Side-chain replacements in a minibinder against acyl carrier protein

The target is bacterial acyl carrier protein.

Target sequence: MSDVAERVKKIVHDHLGVDEAKVVENASFIDDLGADSLDTVELVMAFEEEFGIEIPDDAAEKILTIKDAVTFIESQQ

Starting binder, the first reference: SVRRIVRRAVRLFRRLRRLFGGELSDDEIEELILERPQRRLERAEGPAGADKIREVRRLFREAAAEIKAQ

A model of the two together, with the target as the first chain:
């Protein structure tokens, strides 16, 4: 598992309070992990802070799963 | 730390105003944010974080009031 993926999963676990077993790469924030729209904004901002990047709103709206987040963040490294 | 949590809440407040300001009032956005930092702090520090939660709420309310007055 990549360093980015591990750090993304920890952020998601900490922010959403979901079981570690549910925090898998194909999990949808909304459909699988119980996030609402505010949660997704909060997660995006947590990712920006953790990785020192900016995620514009149009990119953020395409980040629907943990894998989406990891792919975007790795593209910015 | 309490300061870092407040800074994050202020950034969230400003971003939500930009994204949802046509649908939600500043007061509604403030309320949504005030409810959420408690979940993270409680998970990270458990019940021992009660004093930190109170201080985070106080400082965030002050910062939000300043932003609303602009």
């Amino acid at each position: 598992m990549s360093d980015v993926a591990e750090r993304v999963k920890k952020i998601v676990h900490d922010h959403l309070g979901v079981d570690e077993a549910k925090v898998v790469e194909n999990a949808s924030f909304i459909d699988d992990l119980g996030a609402d729209s505010l949660d997704t904004v909060e997660l995006v901002m947590a990712f920006e802070e953790e990785f020192g990047i900016e995620i514009p709103d149009d990119a953020a709206e395409k980040i629907l799963t943990i894998k989406d987040a990891v792919t975007f963040i790795e593209s910015q490294q | 730390s309490v300061r870092r949590i407040v800074r994050r809440a202020v950034r969230l407040f400003r971003r939500l105003r930009r994204l949802f300001g046509g649908e939600l009032s500043d007061d509604e956005i403030e309320e949504l944010i005030l409810e959420r930092p408690q979940r993270r702090l409680e998970r990270a520090e458990g019940p021992a974080g009660a004093d930190k939660i109170r201080e985070v709420r106080r400082l965030f309310r002050e910062a939000a009031a300043e932003i609303k007055a602009q």

All structures and outcomes here are computed rather than measured, with each change in binding reflecting how a structure prediction model scores the variant's interface.

The first variant carries R36Y in the binder's second helix. In the reference, R36 forms salt bridges with the target's D36, D39 and E42 and rests against its L38. The predicted effect is negative. The model cannot place this variant reliably, and one possible reason is that a bulky phenol ring fits poorly among these clustered carboxylates.

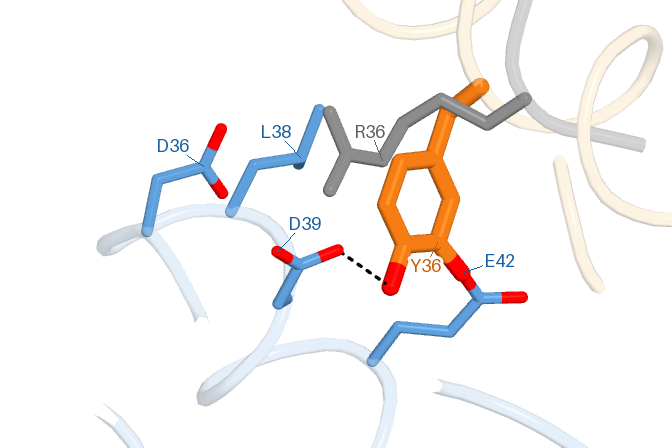
R36Y is shown with the old side chain in gray, the new one in orange, and target residues D36, L38, D39 and E42 in blue. Each close-up shows one of several predicted models, with close polar atoms joined by dashes; the discussion ignores those that don't recur across predictions.

The next variant combines R15L with R36H. The binder's R15, in the first helix, lies against the target's V41 and M45, pairs with E48 and D57, and hydrogen-bonds to the backbone of I55; binder R36 has the contacts just described. This variant is predicted to bind far more weakly, and no dependable complex emerges. Leucine can make none of the polar contacts of R15, although this pair alone cannot show which replacement is responsible.

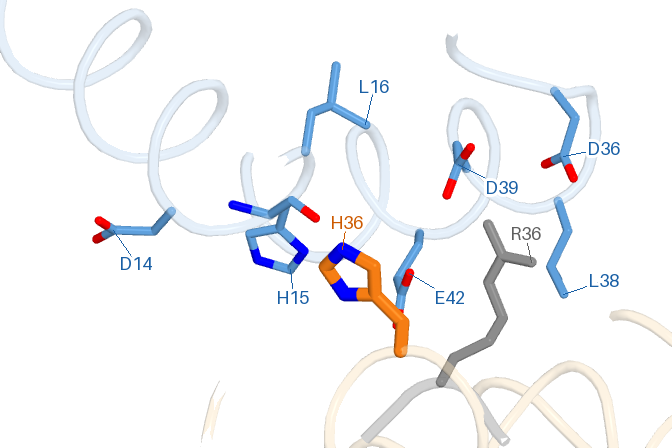
R36H is overlaid on the reference pose near target residues D36, L38, D39 and E42.

L12P and R39S are made together. Binder L12 sits in the first helix against the target's L38, E42 and M45, while R39, in the second, has no consistent partner. The result is a large predicted loss, with the binding geometry left uncertain. Proline lacks the backbone hydrogen-bond donor that a helix needs, so distortion of the first helix is a plausible cause.

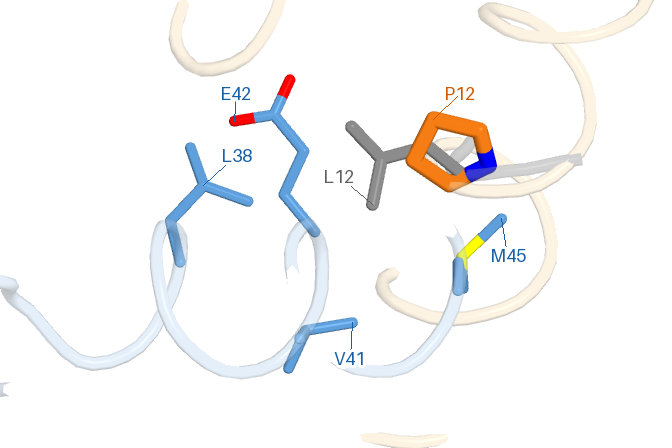
L12P is overlaid on the reference pose beside target residues L38, V41, E42 and M45.

Another variant brings together R4V, R18Y and F20L, all in the first helix. Binder R18 forms a salt bridge with target D57, whereas R4 and F20 only graze the target's E49 and V41, respectively. The variant comes out far behind in the prediction. It has no trustworthy pose to inspect; losing the salt bridge may matter, but the three effects cannot be separated.

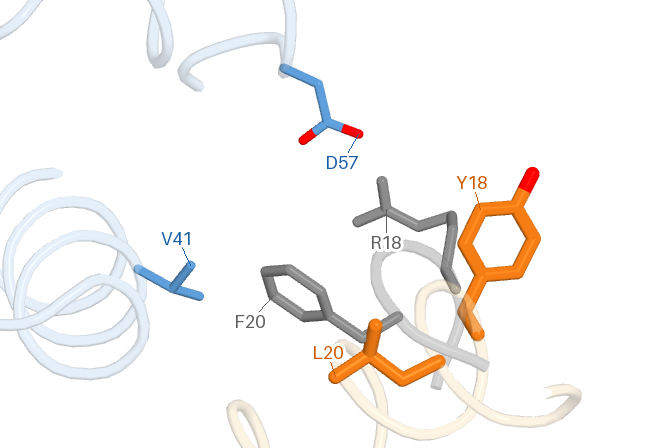
R18Y and F20L appear with target residues V41 and D57.

R36H is now made alone, replacing the arginine that reaches the target's D36, L38, D39 and E42. Predicted binding is essentially unchanged, and the starting design remains the reference. The histidine lies against target L38 and E42 and hydrogen-bonds to D39 and E42, which apparently compensates for the salt bridges in this setting. By inference, R15L was the main source of the loss when the two were combined.

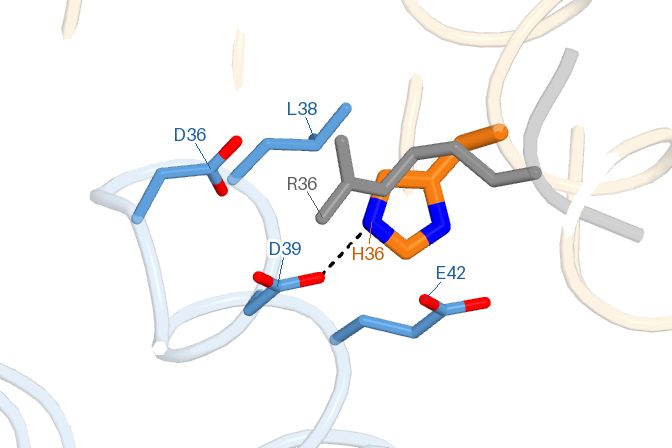
R36H is shown among target residues D36, L38, D39 and E42.

R43W alters a second-helix arginine that only brushes the target's D14. The predicted effect is positive, and this variant becomes the reference. The tryptophan makes no persistent contact with the target, so the contacts do not explain the gain.

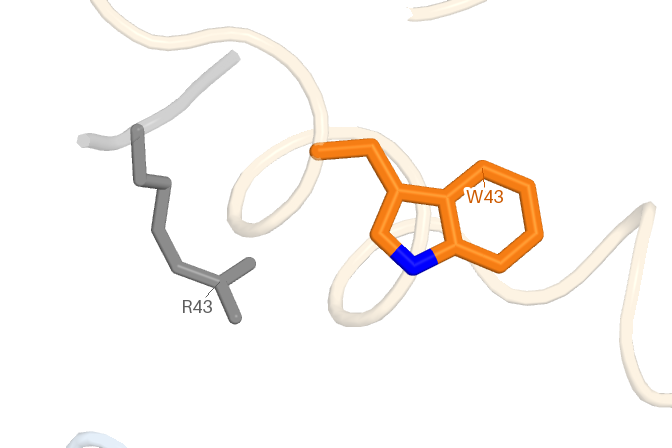
R43W is shown with the old binder overlaid on the new pose and no target residue close enough to draw.

In the first helix, R8F replaces an arginine that forms a salt bridge with the target's E49. The variant is predicted to bind more tightly and is carried forward. The new ring settles against target E42, M45 and A46, and elsewhere the binder's R40 comes to rest on target H15. Covering the nonpolar surface around M45 and A46 is probably worth more than the old salt bridge, which has to compete with water.

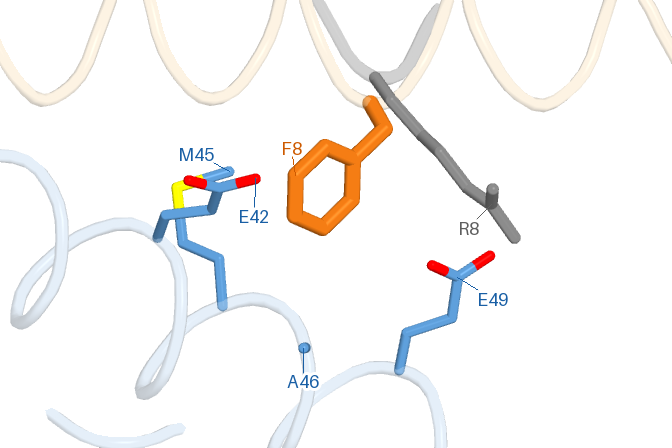
R8F appears beside target residues E42, M45, A46 and E49.

L12A shortens a leucine that, in the current reference, touches the target's L38, V41 and M45. A large predicted loss follows. Alanine reaches only M45, and since it suits helices well, the likely cause is missing hydrophobic packing rather than a damaged fold.

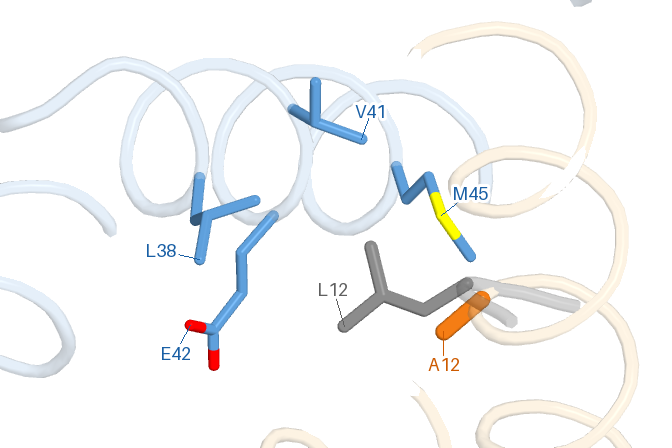
L12A is shown with target residues L38, V41, E42 and M45.

L12K and L19D put charges in place of two first-helix leucines. Binder L12 contacts the target's L38, V41 and M45, and binder L19 its V41 and D57. The variant is far inferior by the score, and the model finds no convincing arrangement for it. Either change could contribute, since lysine would bring a charge onto a nonpolar patch and aspartate would face the like charge of target D57.

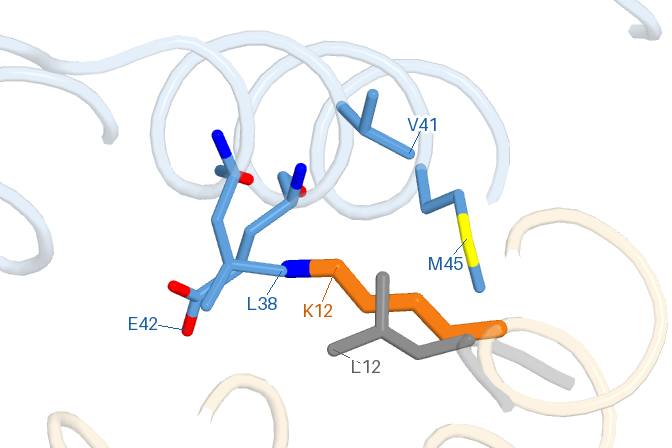
L12K is overlaid on the reference pose near target residues L38, V41, E42 and M45.

The next pair is R11P and R18L. In the first helix, R11 lies along target M45 and pairs with E48, while binder R18 pairs with target D57. The predicted effect is strongly negative. No reliable pose is available, but the removal of both salt-bridging side chains and the presence of a proline within the helix are each plausible causes.

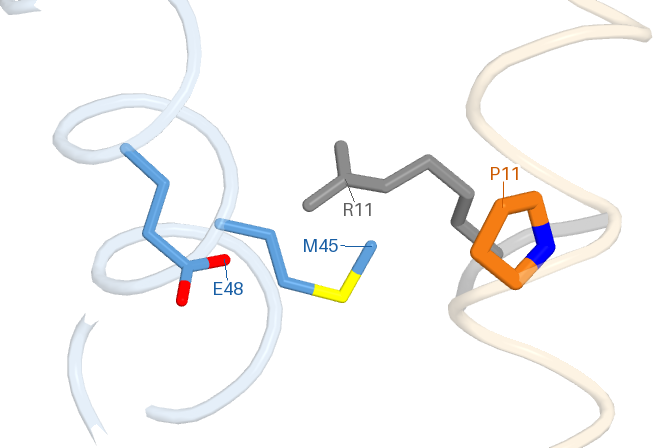
R11P is overlaid on the reference pose beside target residues M45 and E48.

L19V and F20M change neighboring binder residues. L19 rests on the target's V41 and D57, and F20 lightly touches its S37 and V41. This variant comes out behind in the prediction. The methionine gains contact with target L38, but the valine scarcely reaches D57, and both it and binder L12 lose hold of target V41. Poorer coverage of V41 may outweigh the new contact.

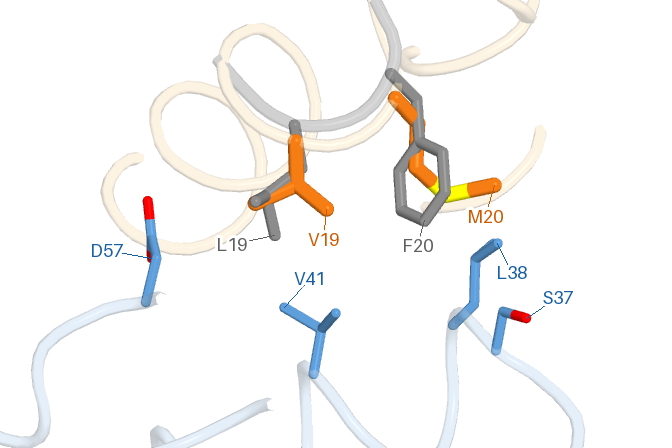
L19V and F20M appear with target residues S37, L38, V41 and D57.

L12M is paired with L32A. Binder L12 covers the target's L38, V41 and M45, while L32, in the second helix, just skims target L38. The pair yields a predicted gain, and both replacements enter the reference. M12 lies against target E42 and M45, A32 remains a marginal contact, and binder F20 now presses on target L38. Flexible methionine may let the surfaces settle together differently, though the smaller residue at position 32 could also help.

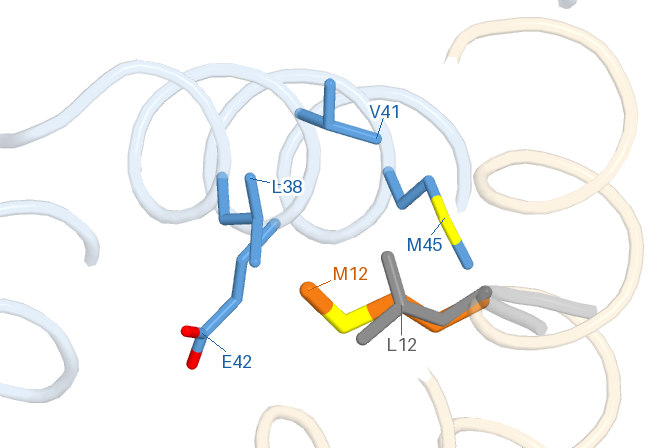
L12M is shown among target residues L38, V41, E42 and M45.

R11Y, made alone, replaces the arginine that touches target M45 and forms a salt bridge with E48. The variant is predicted to bind much more weakly, and its placement on the target is unresolved. Tyrosine offers nonpolar surface but no positive charge, which suggests that the pairing with E48, or the flexibility of arginine, matters here.

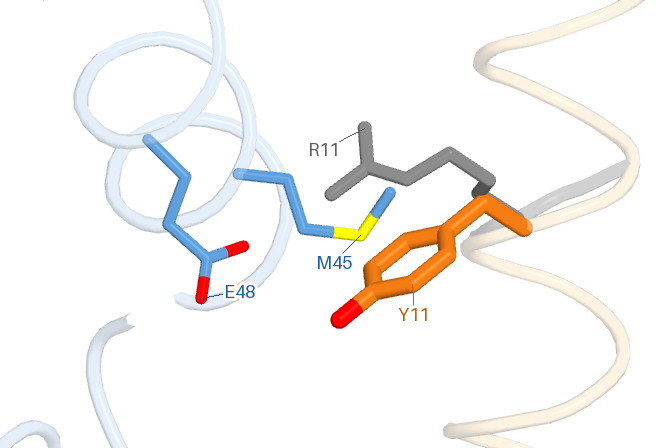
R11Y is overlaid on the reference pose next to target residues M45 and E48.

R36H returns, now in a reference containing F8, M12, A32 and W43. Here the arginine forms salt bridges with the target's D36, D39 and E42 and lies against L38 and E42. The predicted loss is large. Histidine keeps only the contact with target L38, without its earlier hydrogen bonds, and binder F20 slips off that same leucine. A replacement that was neutral in one background is costly in another, perhaps because the shorter side chain no longer reaches the carboxylates.

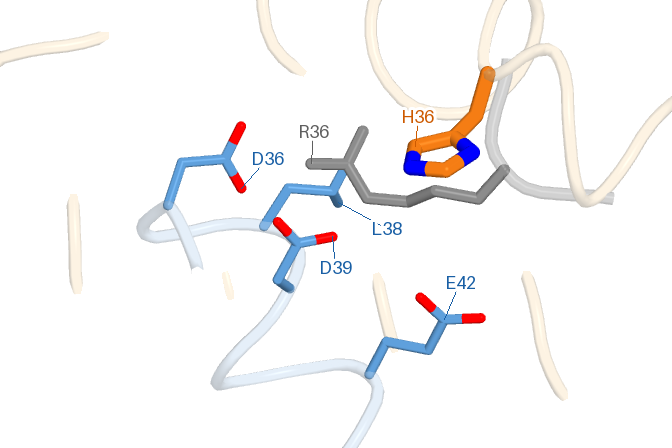
R36H appears with target residues D36, L38, D39 and E42.

R15Y exchanges the arginine that spans the target's V41, M45, E48, D57 and the backbone of I55. By the score, the variant is far inferior. The model settles on no clear complex, probably because a neutral, rigid ring cannot both cross the nonpolar patch and satisfy the acidic groups beside it.

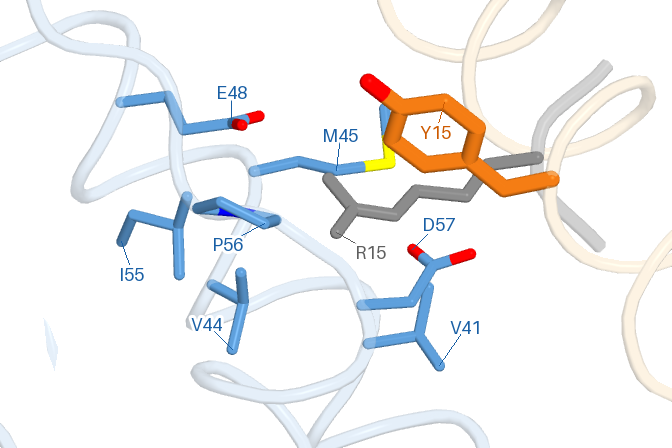
R15Y is shown with target residues including V41, M45, E48, I55 and D57.

F8L, L19N and R40Y are introduced together. Binder F8 contacts the target's E42, M45 and A46, L19 its V41 and D57, and R40 its H15. The variant falls far behind in the prediction and lacks a dependable pose. Reduced hydrophobic packing at positions 8 and 19 and the lost charge at 40 could each play a part.

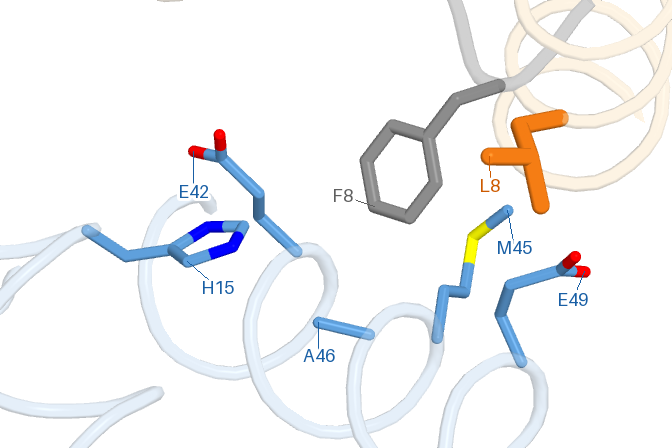
F8L appears with target residues H15, E42, M45, A46 and E49.

I33V, R40K and W43Q all fall in the binder's second helix. I33 has no regular target contact, R40 rests on target H15, and W43 grazes target G17. The variant is superior by the score and becomes the reference. K40 still lies against H15, and adds a hydrogen bond to it and a salt bridge with target E42, while V33 and Q43 make no lasting contact. The lysine is the most visible explanation, but no variant tests it alone.

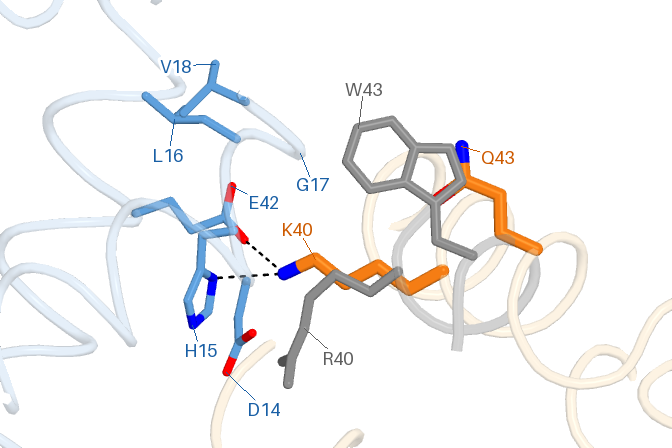
R40K and W43Q are shown near target residues including D14, H15, G17 and E42.

This variant is the best design overall. It differs from the starting binder by R8F, L12M, L32A, I33V, R40K and R43Q, is predicted to bind far more tightly, and has a confidently modelled interface.

Final binder sequence: SVRRIVRFAVRMFRRLRRLFGGELSDDEIEEAVLERPQRKLEQAEGPAGADKIREVRRLFREAAAEIKAQ

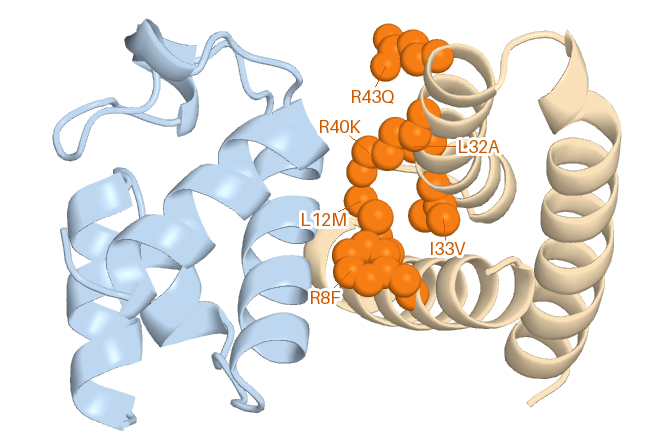
The whole final complex is shown with the target in pale blue, the binder in pale orange, and side chains that differ from the start as orange spheres.

Against this target, the predictions favor a binder that covers the nonpolar patch of L38, V41, M45 and A46 and meets the surrounding acidic residues with positive charges. The binder's first helix supplies the cover, with an aromatic ring at position 8, a long hydrophobic side chain at 12, and L16, L19 and F20 alongside. Arginine is favored at binder positions 11, 15 and 36, where its long chain lies on the patch and its charged tip reaches carboxylates: target E48 from 11, E48 and D57 from 15, and D36, D39 and E42 from 36. Binder R4, R18 and K40 add salt bridges to target E49, D57 and E42, respectively, though their individual worth is untested.

The predictions disfavor shrinking binder position 12 to alanine and placing tyrosine at 11, 15 or 36, and they tolerate histidine at 36 only in the starting background. Combined replacements also argue, less directly, against proline in the first helix, a charge at 12, and smaller or polar residues at 19. Not every salt bridge needs keeping, since at position 8 the predictions prefer a ring that extends the hydrophobic contact.